A helical minibinder against formamidopyrimidine-DNA glycosylase

The target was the DNA repair enzyme formamidopyrimidine-DNA glycosylase from Stutzerimonas stutzeri: PELPEVETTRRGIEPHLVGQRVSRVLVRDRRLRWPIPEDLDVRLSGQRIEAVERRAKYLLIRAESGTLIVHLGMSGSLRLVDAASPAAKHEHVDILLESGQALRYTDPRRFGAMLWSDEPLAHVLLASLGPEPLGEDFDGDRLYRLSRGRSMAVKPFIMDNAVVVGVGNIYASEALFAAGIDPRRPAGSISRARYLKLGEEIRRILAMAIERGGTTLRDFVGGDGKPGYFQQELFVYGRGGEFCKSCGSTLREIRLGQRASVYCSRCQR

The starting binder had 81 residues: MEEIEDLTEREKDYLQDELEFFLELAKALEPEDDKFPEKLDYLKDYLKEYGDGGSDDPVERQFFKFLEKFLKNTKKERKER

In silico complex, binder last:
């Protein structure tokens, strides 16, 4: 899940969790890439859930004595089920609520993580994160200010979570196309006016993805169950060698760092 | 990497995200965690149980190659400290 899908998950589970007491935690298999804490049941049982928040791609399930930090990774999901519903393959954790529902964690690829923290925002994974792209502390002016003197390419610059969270390869590629900016441009060479447009496009694209992710997720069946809905609306991502929807030029594909980067050489300067 | 040719671009992006997350988590916990050697043993056992012989998933196979290299390099770096 990307940031929009994590926010959709937060919105879907929050009304069923806040105010509920945890009766028990059932960990059927703690063996993720990083092991689930052995004492999770002890920490959560009897606790009231006070809030369900999100920071970057981290879900923060706040209880009375501390916070469960959940990173869903590539294939992880959280959903409400009837607590009596039998677990299927890869349904590794149930957080049982006194309501009779359970919050069920499913993760076929096991890339997710569950961490416990008394001070989650001071946790080393979260403490240095930049602002939320849809929050008050992010705009194109921030991009401009942080870009001064930077020789790195603008695409990896906006993908840096210290600059702004949640702009992954899909959203960086699409936002740069929409703003007309070549992903290879040195970050410090781009004008303030162009960064203001880029910031607006980042906000627009991520806000739209959240809106559609909520609707799309509920209508689909299957494992990671997302059809090519984003692909149908994509202008550049994954479309190397295809024709630009705006000008008809063949889309270029290059590598920037460890990522395939697709762009239109006519539309992006 | 030869097995990367069998992954979709979206799968490559996801794998890259997960490798970066794993490295950040390991880096963050190593200096402050008295139980870090036990977590290395966990990862060794995890690789043995779920590694190359047990997975049909090319994304998982690529991660297991990365994990094997990570464990070797981490052992070397700790010995040199």
């Amino acid at each position: 899940p990307e940031l929009p899908e994590v926010e959709t998950t937060r919105r879907g589970i929050e009304p069923h969790l806040v105010g509920q007491r945890v009766s028990r935690v059932l960990v059927r298999d703690r063996r993720l890439r990083w092991p689930i804490p052995e004492d999770l049941d002890v920490r959560l049982s009897g606790q009231r859930i006070e809030a369900v928040e999100r920071r970057a791609k981290y879900l923060l399930i706040r209880a009375e004595s501390g916070t469960l930090i959940v990173h869903l990774g590539m294939s992880g999901s959280l959903r409400l089920v009837d607590a009596a519903s039998p677990a299927a393959k890869h349904e590794h954790v149930d957080i049982l609520l006194e309501s009779g529902q359970a919050l069920r964690y499913t993760d076929p690829r096991r890339f997710g993580a569950m961490l416990w923290s008394d001070e989650p925002l001071a946790h080393v994974l979260l403490a240095s994160l930049g602002p939320e792209p849809l929050g008050e502390d992010f705009d194109g002016d921030r991009l401009y200010r942080l870009s001064r003197g930077r020789s790195m390419a603008v695409k990896p610059f906006i993908m840096d979570n210290a600059v702004v969270v949640g702009v992954g390869n899909i959203y960086a590629s699409e936002a740069l196309f929409a703003a007309g900016i070549d992903p290879r441009r040195p970050a410090g060479s781009i004008s303030r006016a162009r960064y203001l447009k880029l910031g607006e496009e980042i906000r627009r694209i991520l806000a739209m993805a959240i809106e559609r992710g909520g609707t799309t997720l509920r209508d689909f069946v299957g494992g990671d169950g997302k059809p090519g809905y984003f692909q149908q609306e994509l202008f550049v991502y994954g479309r190397g060698g295809e024709f630009c929807k705006s000008c008809g030029s063949t889309l270029r594909e290059i590598r920037l760092g460890q990522r395939a980067s697709v762009y239109c050489s006519r539309c992006q300067r | 990497m030869e097995e990367i040719e069998d992954l979709t671009e979206r799968e490559k992006d996801y794998l890259q995200d997960e490798l970066e997350f794993f490295l950040e988590l390991a880096k963050a916990l190593e200096p402050e965690d008295d139980k870090f050697p036990e977590k290395l043993d966990y990862l060794k056992d995890y690789l043995k149980e779920y590694g190359d012989g047990g997975s049909d998933d090319p994304v998982e196979r690529q991660f297991f190659k990365f994990l094997e290299k990570f464990l070797k390099n981490t052992k070397k770096e700790r010995k040199e400290r």

The site was rich in arginine. Target loops supplied Arg31, Arg33, Arg109 and Arg110, along with the nonpolar surfaces of Trp34, Pro35, Met74 and Phe111. The binder's first helix ran from target Asn169 and Arg259, past Tyr58 and His71, to Val124 and Leu125. Its second helix lay along the target loop from Arg31 to Pro35, and its third faced Arg109 and Phe111. All structures and changes in binding described here were computed, and none was measured.

Per the model, binding after p.Leu25Lys and p.Ala28Glu moved far downward relative to the starting design. In the binder's first helix, Leu25 had rested against target Trp34 and Leu125, and Ala28 against Val124. The variant could not be placed reliably on the target, so its contacts were unknown. Bringing charges onto a nonpolar patch was probably costly, although the two mutations could not be judged separately.

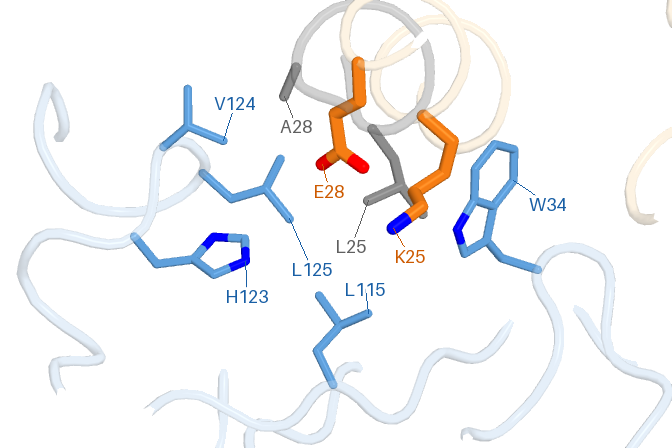
Mutations p.Leu25Lys and p.Ala28Glu, laid onto the earlier pose near target Trp34, Val124 and Leu125, with old side chains gray, new ones orange and target residues blue. Here and below, any dashes link polar atoms that lie close in one sampled model; the text follows the consensus of the predictions, so the two can differ.

With p.Glu18His introduced, the predicted affinity fell steeply. Glu18, in the first helix, had touched target Gly73, Met74 and Phe111 and formed a hydrogen bond to the Met74 backbone. Histidine kept only the Phe111 contact. A rigid, largely neutral ring apparently could not replace a flexible carboxylate here, and new contacts from binder Arg10 did not compensate.

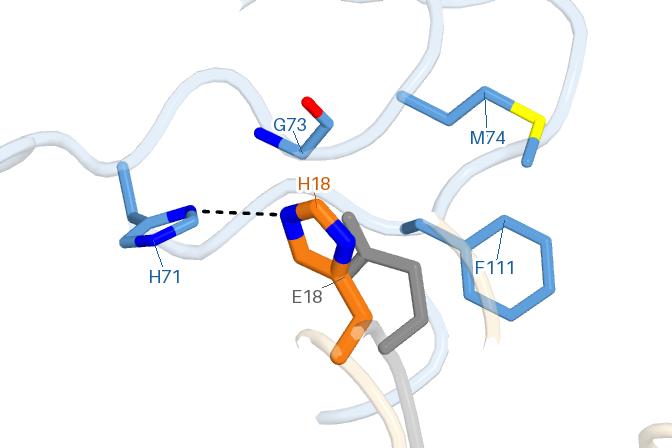
Mutation p.Glu18His beside target His71, Gly73, Met74 and Phe111.

The combination of p.Tyr46Phe and p.His-free wording aside

Sorry—the combination of p.Tyr46Phe and p.Phe63His was predicted to hurt binding badly. Tyr46, in the second helix, had lain against target Arg31, Leu32, Arg33 and Arg110 and hydrogen-bonded to Arg33. Phenylalanine, lacking the hydroxyl, retained only a contact with Arg33. In the third helix, His63 left target Arg33 and Phe111 for Met74 and a hydrogen bond to Arg109. Binder Tyr42 also lost its hydrogen bond to the Leu32 backbone, suggesting a loosened hold on that loop to which either mutation might have contributed.

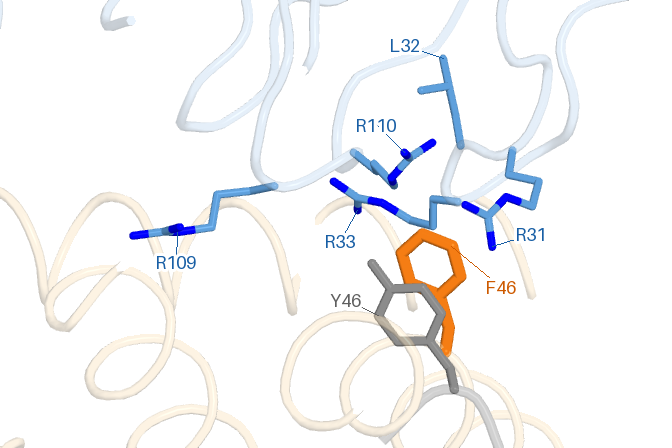
Mutation p.Tyr46Phe near target Arg31, Leu32, Arg33 and Arg110, with the old binder laid onto the new pose.

Modelled binding after p.Lys39Tyr moved upward. Lys39, in the second helix, had touched only target Trp34. Tyrosine covered both Trp34 and Pro35 and added a hydrogen bond to the Arg33 backbone. Aromatic rings fit well against proline and tryptophan, and removing a positive charge near several arginines may also have helped. This variant became the best design so far.

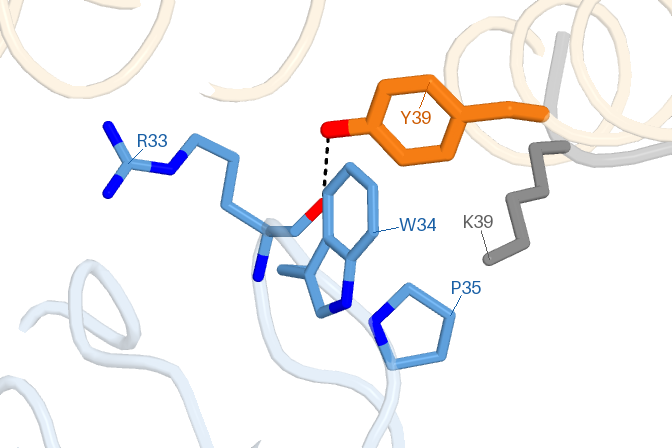
Mutation p.Lys39Tyr beside target Arg33, Trp34 and Pro35.

With p.Phe22Leu introduced, the computed affinity fell, and the mutation was discarded. Phe22, in the first helix, had leaned on target Arg33, whereas leucine found no lasting partner. Binder Glu18 also lost its contacts with Gly73 and Met74. A flat aromatic face can interact favorably with arginine in a way that leucine cannot, which may have accounted for the loss.

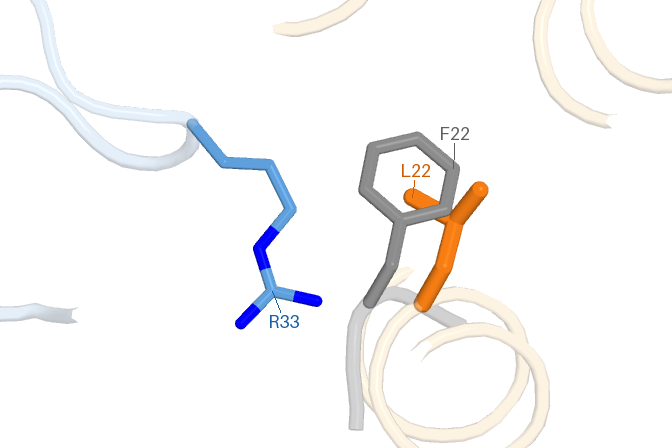
Mutation p.Phe22Leu beside target Arg33.

Together, p.Phe21Ser and p.Tyr50Glu were expected to hurt binding severely. Phe21, in the first helix, had nestled among target Tyr58, His71 and Ala113, while the small serine only grazed Arg33 and His71. In the second helix, Glu50 traded the tyrosine's contacts with target Arg31 and Arg110 for salt bridges to Arg109 and Arg110. The binder shifted, and its Glu18 lost a salt bridge to Arg33. Vacating the space filled by Phe21 was a plausible cause, but neither mutation was tested alone.

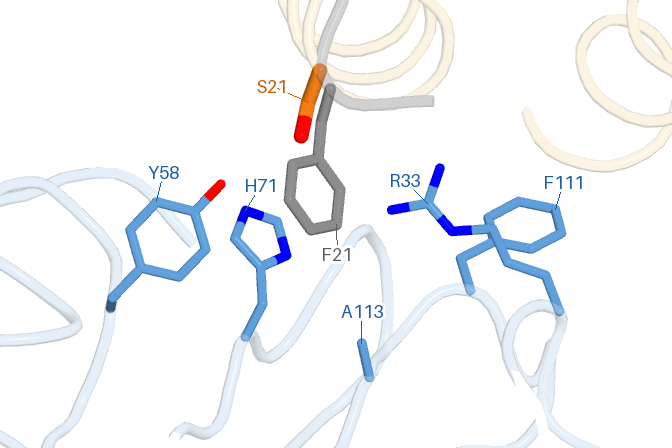
Mutation p.Phe21Ser among target Arg33, Tyr58, His71 and Ala113.

Per the model, binding after p.Tyr14Lys moved neither up nor down, and the tyrosine was kept. Both side chains, projecting from the first helix, touched target Met74. The hydrocarbon stem of lysine seemed able to stand in for the ring in this modest role.

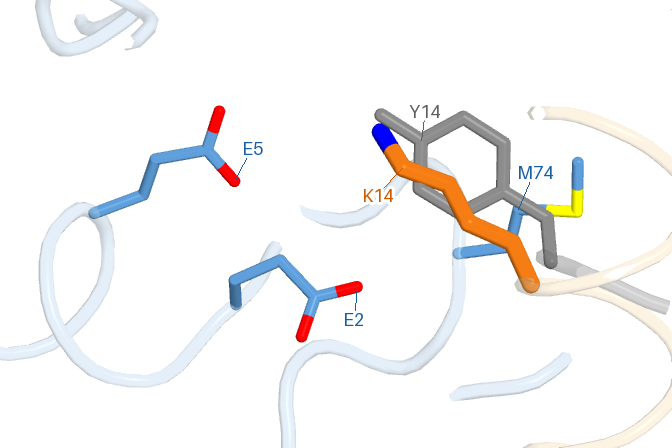
Mutation p.Tyr14Lys near target Glu2, Glu5 and Met74.

With p.Glu60Met and p.Phe63Glu introduced, the predicted affinity rose. In the third helix, Glu60 had touched target Arg109, and methionine kept that contact while reaching Phe111 as well. Glu63 stayed against Phe111 and turned the former ring contact with Arg33 into a salt bridge. The pair in effect exchanged an acidic and a nonpolar position, perhaps matching each to a more suitable partner, though their shares of the gain were unknown. Binder Tyr14 gained a contact with target Pro1, and Glu18 gave up its hydrogen bond to Met74, which was evidently dispensable. Both mutations joined Tyr39 in the best design so far.

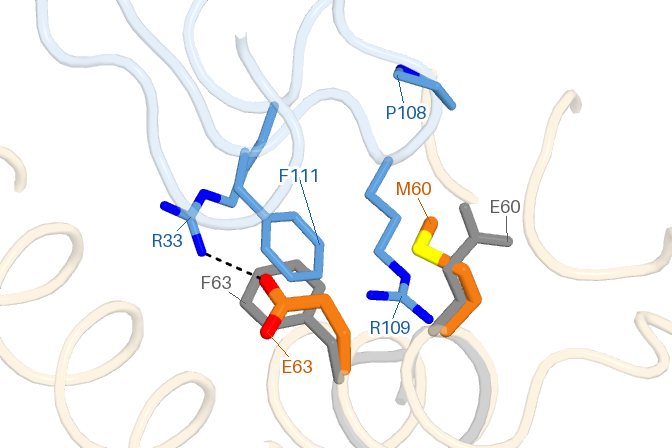
Mutations p.Glu60Met and p.Phe63Glu beside target Arg33, Arg109 and Phe111.

The pairing of p.Phe22Leu with p.Glu24Leu was predicted to hurt binding greatly. Leu22 touched target Arg33 and Trp34, as phenylalanine did in this background. Leu24, also in the first helix, kept the glutamate's contact with target Leu125 and added Val124. No partner was lost, so the contacts did not explain the result.

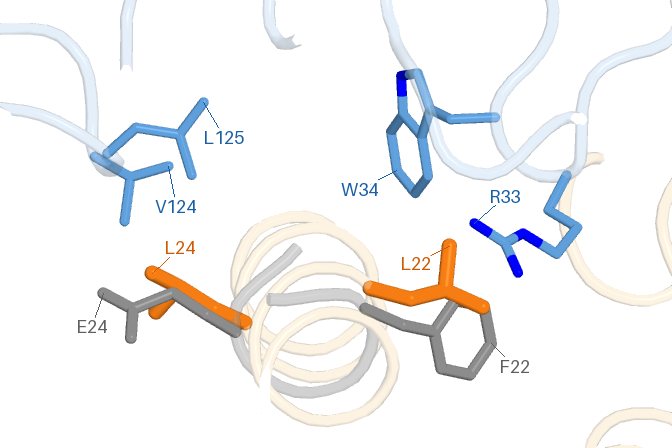
Mutations p.Phe22Leu and p.Glu24Leu near target Arg33, Trp34, Val124 and Leu125.

Computed binding after p.Tyr14Lys and p.Tyr46Phe moved far below that of the best design so far. Lys14 kept target Met74 but lost Pro1. Phe46 retained Arg31, Leu32 and Arg33 and added Arg110, while binder Glu18 lost a hydrogen bond to target His71. Since Lys14 had been tolerated earlier and both variants with Phe46 fared poorly, suspicion fell on the missing hydroxyl at position 46. That remained an inference, because the background had changed and Tyr46 showed no hydrogen bond to the target in it.

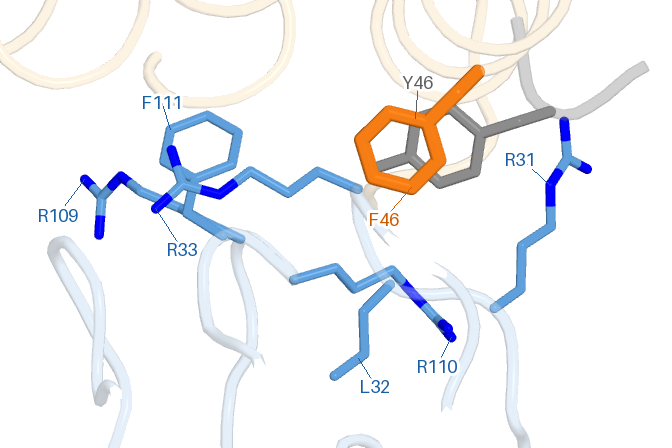
Mutation p.Tyr46Phe beside target Arg31, Leu32, Arg33 and Arg110.

With p.Tyr50Arg introduced, the modelled affinity held steady, and the mutation was not retained. Tyr50 had hydrogen-bonded to target Arg31 and touched both it and Arg110. Arginine kept only Arg110, placing like charges close together. The lack of a clear penalty suggested that this position contributed little.

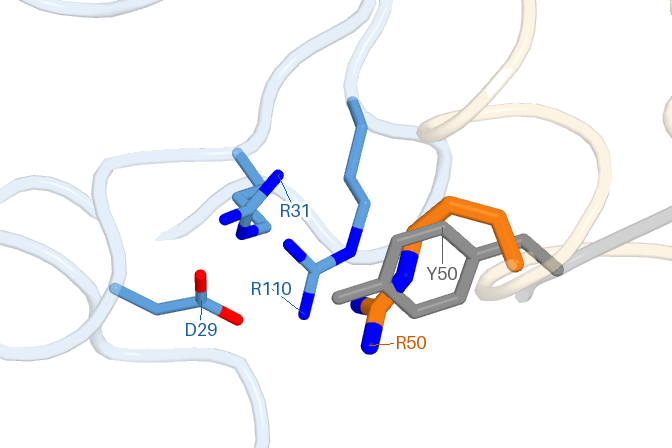
Mutation p.Tyr50Arg near target Asp29, Arg31 and Arg110.

The p.Phe22Leu change, made alone in the current background, was predicted to hurt binding. Leucine still reached target Arg33 and Trp34, and binder Tyr50 lost its hydrogen bond to Arg31. Leucine had thus been inferior whether or not it touched the target, pointing to the size or aromatic character of Phe22. The drop was smaller than with p.Glu24Leu present, implying that Leu24 had carried a cost of its own.

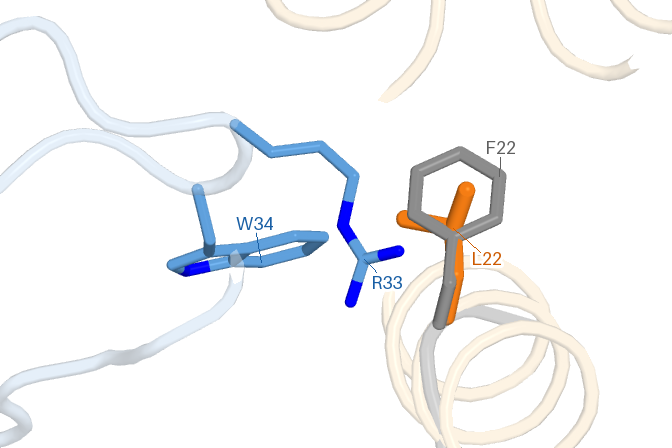
Mutation p.Phe22Leu beside target Arg33 and Trp34.

Per the model, binding after p.Tyr50Val was essentially unmoved, and tyrosine stayed. Valine touched target Arg110 but gave up Arg31 and its hydrogen bond. As with arginine at this position, that bond appeared to matter little.

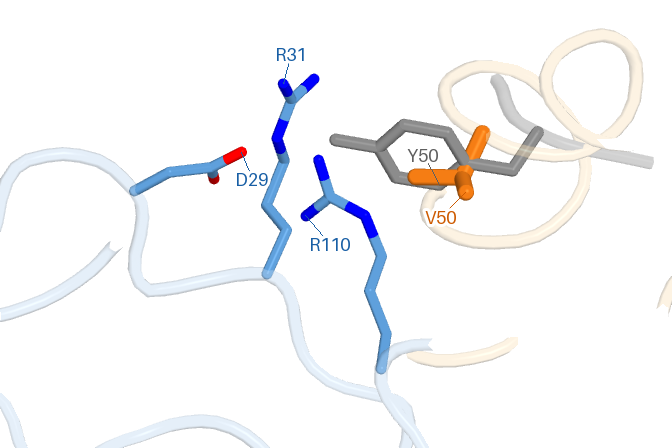
Mutation p.Tyr50Val near target Asp29, Arg31 and Arg110.

With p.Leu19Gln and p.Glu63Asn introduced, the expected affinity held steady, and neither was adopted. Leu19, in the first helix, had no consistent target partner, and glutamine only brushed Arg33. Asn63 replaced the salt bridge to Arg33 with a hydrogen bond and stayed against Phe111, while binder Gln16 gained a hydrogen bond to target Arg259. A neutral polar group might therefore suffice at position 63, unless the other changes masked a loss.

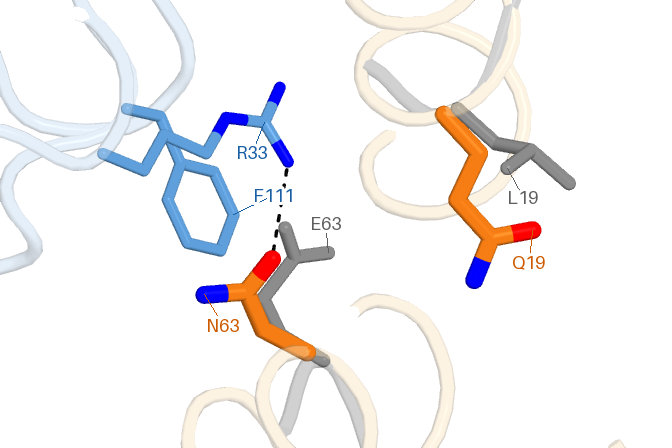
Mutations p.Leu19Gln and p.Glu63Asn near target Arg33 and Phe111.

The best design overall carried p.Lys39Tyr, p.Glu60Met and p.Phe63Glu, and was predicted to bind far better than the start, with a confidently modelled interface: MEEIEDLTEREKDYLQDELEFFLELAKALEPEDDKFPEYLDYLKDYLKEYGDGGSDDPVMRQEFKFLEKFLKNTKKERKER

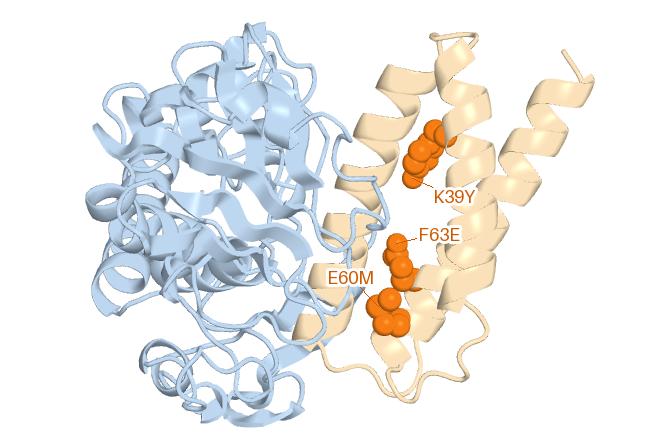
The final complex, with the target pale blue, the binder pale orange and side chains differing from the start shown as orange spheres.

The predictions favored a binder that covered the target's Arg33, Trp34 and Pro35 with aromatic residues, namely tyrosine at 39, phenylalanine at 22 and probably tyrosine at 46. They preferred glutamate to histidine at 18, and methionine at 60 together with glutamate, or possibly asparagine, at 63, facing target Phe111 and Arg33. Paired mutations suggested keeping a large ring at 21 against target Tyr58 and His71, and nonpolar residues at 25 and 28. Binder Asp13, Asp17 and Glu20 formed salt bridges with target Arg259 but were never varied. Position 50 was permissive, and 14 and 19 appeared so in some settings. The changes to avoid were charges on the patch formed by target Trp34, Val124 and Leu125, smaller replacements for the aromatic residues at 21, 22 and 46, and probably leucine at 24.